A binder for this site on a uS7 domain-containing small ribosomal subunit protein from Cyanidiaceae faces a mixed chemical problem. The target's helices present acidic E52 and E55, basic R127 and the nonpolar M56 and M124, while its loops add L3, V60 and another arginine. Charges must be accommodated and greasy side chains covered on the same surface. Every structure and binding outcome here comes from computation, and none has been measured.

Target sequence: MSLYTADKVISKLANVIMRDGKKSLAHRIIDEAFWILKREHNVSDPAAYTLEAIEMVRPVVELAPHRVGGRSLQVPRPLSPQRSMSLAIRFLRDAVRGGRKERGAQRRLAAELVDIHRQEGVTMRRRTELHKLAEGNKAYAHL

The starting binder is a 113-residue nanobody: QVQLQESGGGLVQPGGSLRLSCAASGTDVGSNFMGWYRQAPGKERELVASINFEGETRYAESVEGRFTISRDNVKNTLYLQMNSLKPEDTAMYYCRDFRYNSWGQGTQVTVSS

Here is the predicted structure of the unmutated complex.
């Protein structure tokens, strides 16, 4: 499975953060977060730092509904590389939008990226909880 | 204190193979996000292979199908099997433990006729 380049990951992140077609605003948020990473956290290459964080939080499994005998079960399914990357970036967006208390999207993004590198943060916890649920449902994986 | 020691580099002809090893202490290779990086002269260090907490592997497009990352949890050692080596694979190769942001000192791989 291929690694993404930092430029591709940042482009996908900007698209996912973007609201109302305002891509320049999404890029400004990312640029300001990068400035915070450099200045306050001694990160020399924020683009590479972001790629590394996303690779750390990529889930490997998701839960999908499956109907058996009138019941709806949550069945663990492996994720394709594209869906895994997409899901990780959406988890990060969700943390930036409403999952953290810092003032300003740029500060929430920078703080979340730092926490991911410490194996903490909203995004990492969400990955962990997804995998915990999938492990609990592994008996259904043959379906 | 985390210590990482790479070995297995050397001079090899194009098309040849090498197996790099990264012996670790002070960390658990089997449960951490681990990676192999390389740095060619005049270039930035790049991630070429990674193995995540669950053992899922990822590769840079330039090495996919030729390189294989693996680990031996008993020996607490990370490996990089490099096959079908090309001159552009010439670089210093580094092992990284992401949990502790720890790096080895590197092992040189040179692919030349």

Both chains are numbered sequentially, without an antibody numbering scheme. Each mutant is built on and compared with the incumbent, the best design so far.

The first mutant is E56->V/R58->V in CDR2. Binder E56 packs against target V60, and binder R58 against target M1, L3 and R58, despite the like charge. The pair is predicted to be strongly deleterious, with no reliable pose. Valine may be too short to replace either side chain, but the edits cannot be separated.

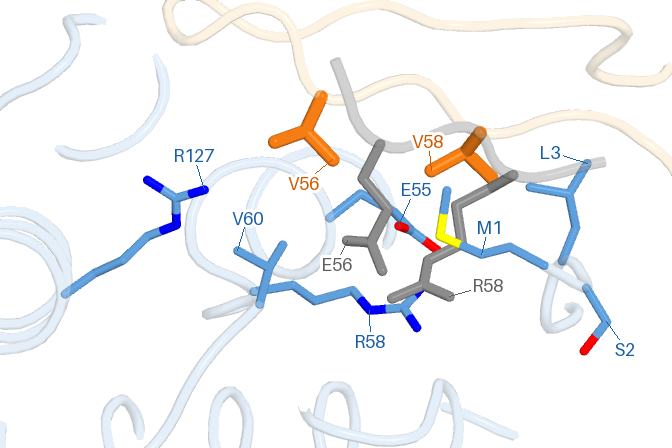
R58->V/E56->V near target M1, L3, R58 and V60, with old side chains gray, new ones orange and target residues blue. In every panel, a dashed line is a polar contact in that particular model; the text counts only contacts that most of the models share.

S50->K alters a CDR2 serine that only grazes target L3. It is computed to be highly unfavorable, and the complex becomes uncertain. A long, charged side chain probably fits poorly beside that leucine.

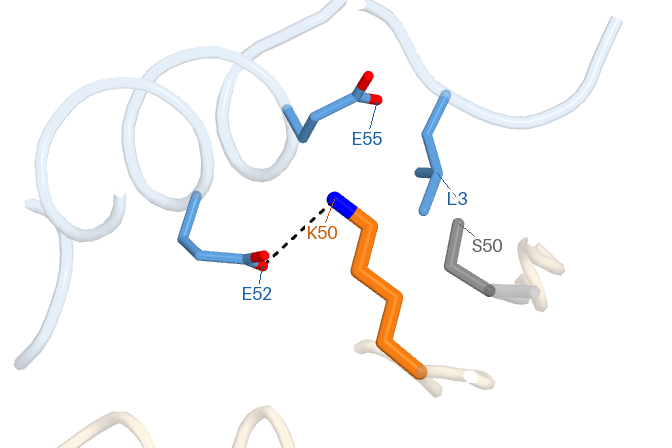
S50->K with target L3, E52 and E55.

In F53->L/E56->D/R99->K, the original residues contact target M56, Q119 and M124 (F53), V60 (E56) and Q119 (R99, in CDR3, with a hydrogen bond). The combination is predicted to be deleterious. No dependable pose emerges; all three replacements are smaller, so lost reach is a possible cause.

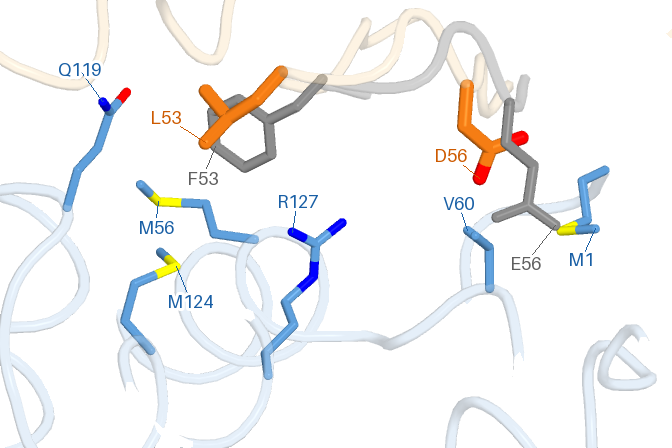
F53->L/E56->D with target M56, V60, Q119 and M124.

S50->T returns to the serine at the edge of target L3. This edit is predicted to be beneficial and enters the incumbent. Threonine still only brushes L3, so the contacts do not explain the gain, although a small added methyl may suit a space that lysine does not.

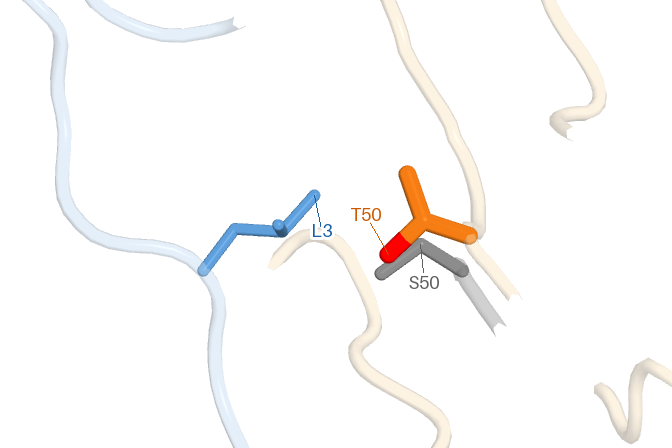
S50->T beside target L3.

E54->K reverses a CDR2 charge that forms a salt bridge with target R127 and a hydrogen bond with H131. The result is computed to be strongly unfavorable, without a trustworthy pose. Lysine presumably turns attraction to R127 into repulsion.

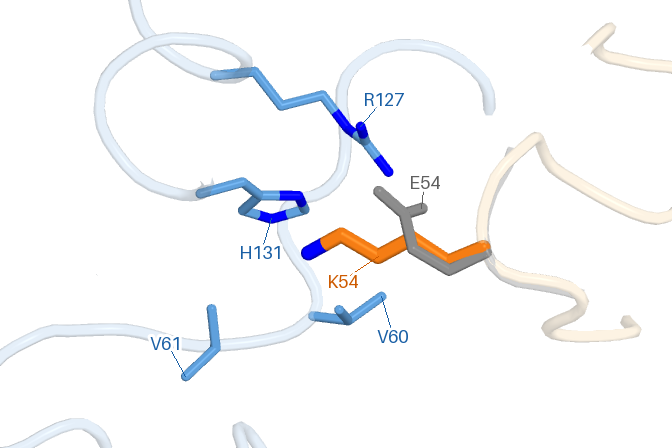
E54->K, superposed, with target V60, R127 and H131.

N32->D/R58->Q changes a CDR1 asparagine that skims target Q119 and the arginine lying against target M1, L3 and R58. Together they are predicted to be severely deleterious. The binder cannot be placed with confidence. Both edits make it more negative, which may be costly on a surface bearing target E52 and E55.

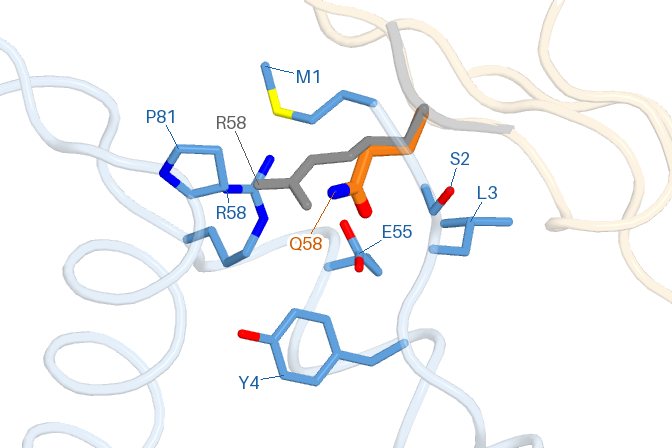
R58->Q, superposed, with target M1, L3, E55 and R58.

N32->V/N101->L replaces two asparagines, one marginally touching target Q119 and the other, in CDR3, lacking any stable contact. The mutant is computed to be highly favorable and becomes the incumbent. V32 stays peripheral, whereas L101 packs against target N42 and Y49. Binder T50 now packs on L3, and binder R58 hydrogen-bonds to the backbone of target E55 and R58, though R99 loses its hydrogen bond to Q119. Leucine covering the tyrosine ring is a plausible source of the gain, but this pair does not isolate it.

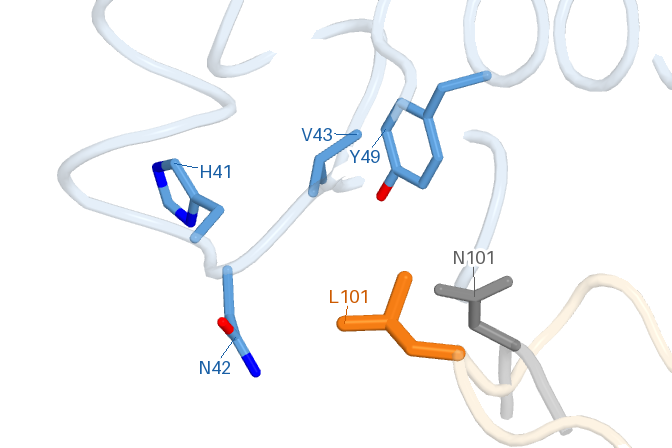
N101->L, superposed, with target H41, N42, V43 and Y49.

F33->H edits a CDR1 ring resting on target E55 and M56. Histidine is predicted to be deleterious. It retains only M56, and although binder Y37 gains target A48, binder F53 loses its packing on M56, Q119 and M124. The larger, less polar phenyl ring may help seat F53.

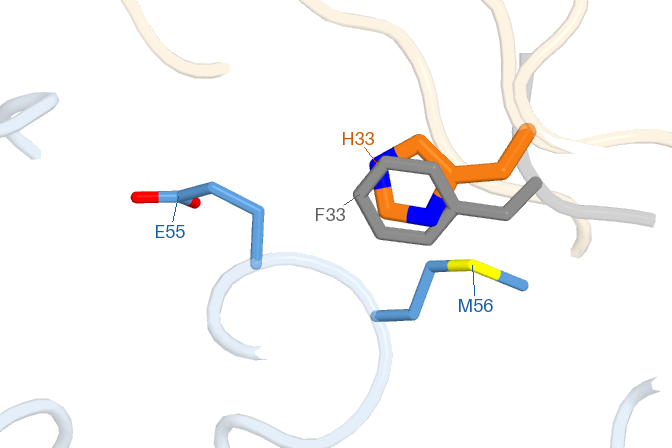
F33->H with target E55 and M56.

F98->K/R99->K/L101->W remodels CDR3. F98 packs on target E52 and M56 and bonds through its backbone to H117, R99 lies against Q119, and L101 against N42 and Y49. The set is computed to be very unfavorable and yields no credible pose. Charge beside M56 or excess bulk beside Y49 could be responsible.

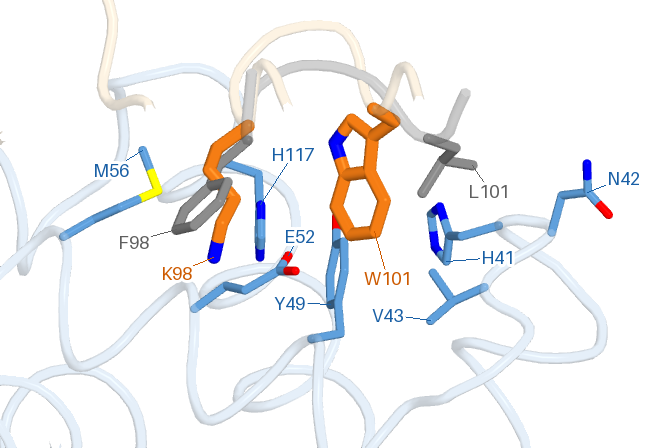
L101->W/F98->K, superposed, with target N42, Y49, E52 and M56.

E54->D/R58->Y/L101->N touches the salt bridge to target R127, the packing on N42 and Y49, and binder R58, which now pairs with target E55 alongside its other contacts. A strongly deleterious effect is predicted, with the binding mode unresolved. Two ion pairs and a nonpolar contact are put at risk together, so no single edit can be blamed.

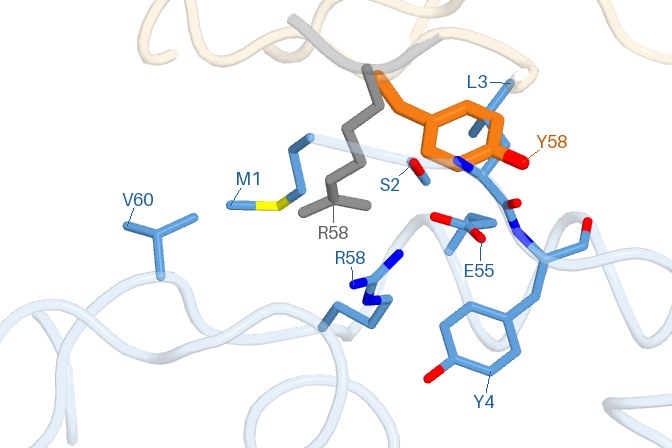
R58->Y, superposed, with target M1, L3, E55 and R58.

R58->E/F98->A/L101->S replaces the partners of target E55, of E52 and M56, and of N42 and Y49, respectively. This mutant is computed to be highly unfavorable. Its pose is uncertain, plausibly because glutamate repels E55 while the two small residues leave nonpolar surface uncovered.

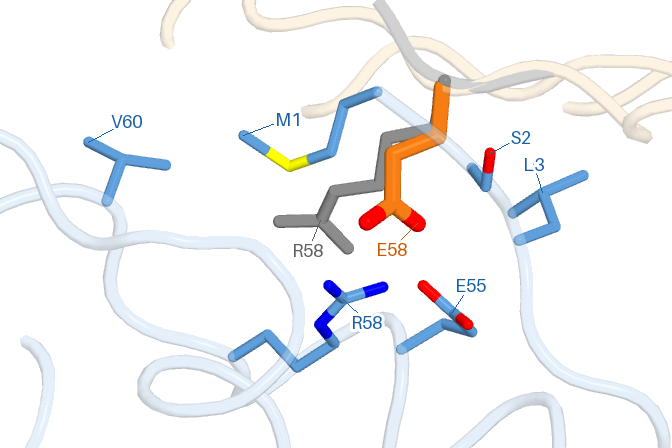
R58->E, superposed, with target M1, L3, E55 and R58.

V32->T/F33->L alters the slight touch on target Q119 and the ring on E55 and M56. The prediction is strongly deleterious. The pose shifts, neither new residue holds a steady contact, and binder R58 loses its hydrogen bonds to the target backbone. Given the histidine result, loss of the phenyl ring is the likelier cause.

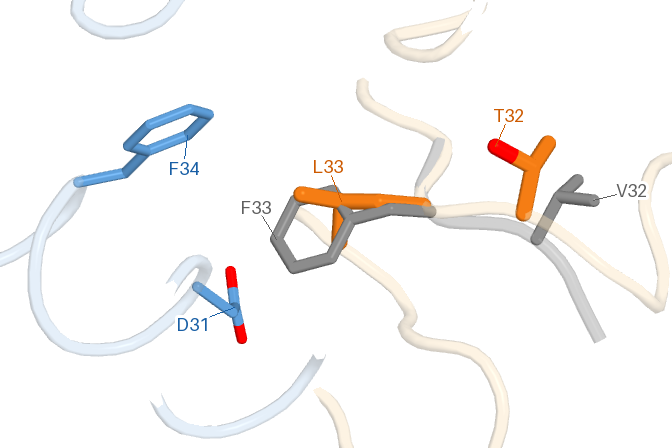
F33->L/V32->T, superposed, with target D31 and F34.

In V32->S/N52->S/R99->K, binder V32 grazes target Q119, N52 in CDR2 grazes V60 and R127, and R99 packs on Q119. The three are predicted to be beneficial together and are carried forward. Neither serine makes a lasting contact, and K99 just reaches H117 and Q119. Hydrogen bonds from binder E54 to H131 and from binder R58 to the target R58 backbone disappear, so the contacts leave the gain unexplained. K99 is evidently tolerated here, suggesting that other edits drove the earlier losses that included it.

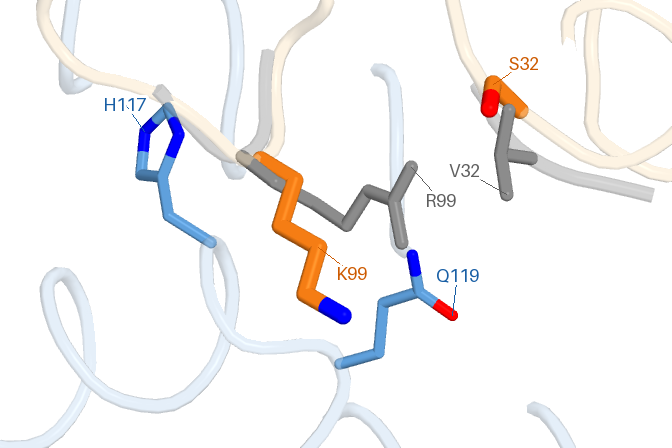
R99->K/V32->S with target H117 and Q119.

Y59->R/F98->W changes a CDR2 residue bonded backbone to backbone with target M1 and L3, and the ring on E52 and M56. The pair is computed to be unfavorable. R59 keeps the backbone bonds and W98 adds target E55, but binder Y37 and L47 lose packing on target E52 and L51. The bulkier indole may push these framework residues away, though R59 could contribute.

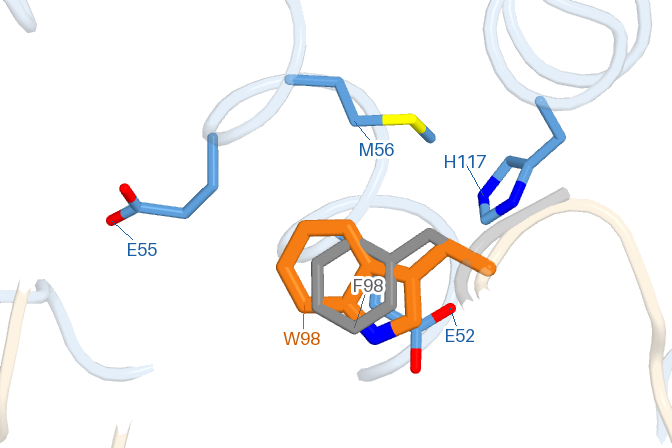
F98->W with target E52, E55, M56 and H117.

F33->T puts a small side chain in place of the ring on target E55 and M56. It is predicted to be deleterious. T33 contacts only M56, which binder F53 no longer reaches, again suggesting that F33 supports packing beyond its own.

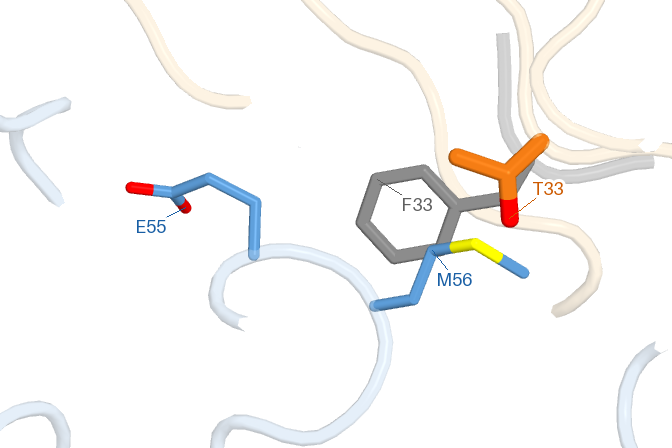
F33->T with target E55 and M56.

The best design carries N32->S/S50->T/N52->S/R99->K/N101->L. It is computed to be far more favorable than the start, with a confidently modelled interface.

Final sequence: QVQLQESGGGLVQPGGSLRLSCAASGTDVGSSFMGWYRQAPGKERELVATISFEGETRYAESVEGRFTISRDNVKNTLYLQMNSLKPEDTAMYYCRDFKYLSWGQGTQVTVSS

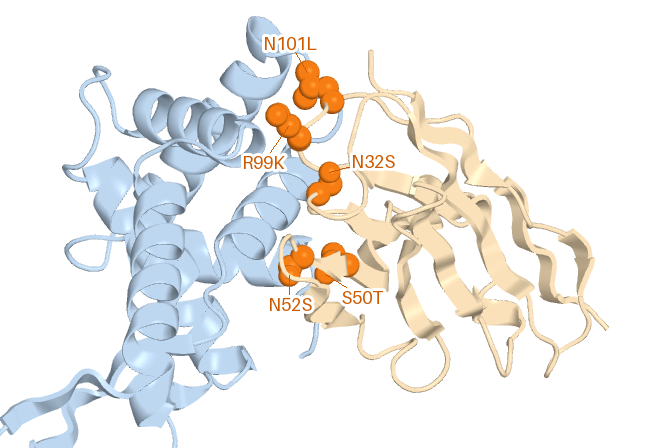
The final complex, with the target pale blue, the binder pale orange and side chains that differ from the start as orange spheres.

The predictions favor a binder that surrounds target M56 with phenylalanines at 33, 53 and 98, places leucine at 101 against target Y49, and has a small threonine at 50 beside target L3. They favor an acid at binder 54 for target R127 and arginine at 58 for target E55 and the N-terminal residues, although R58, like F53, F98 and L101, is only ever edited in combination. Binder Y37 and R96 engage target E52 and the backbone of 59 pairs with M1 and L3, contacts that are retained rather than tested. Peripheral positions 32 and 52 accept serine, and 99 accepts lysine. The changes to avoid are lysine at 50 or 54, smaller or more polar residues at 33 and, less certainly, replacing R58 or resizing F98.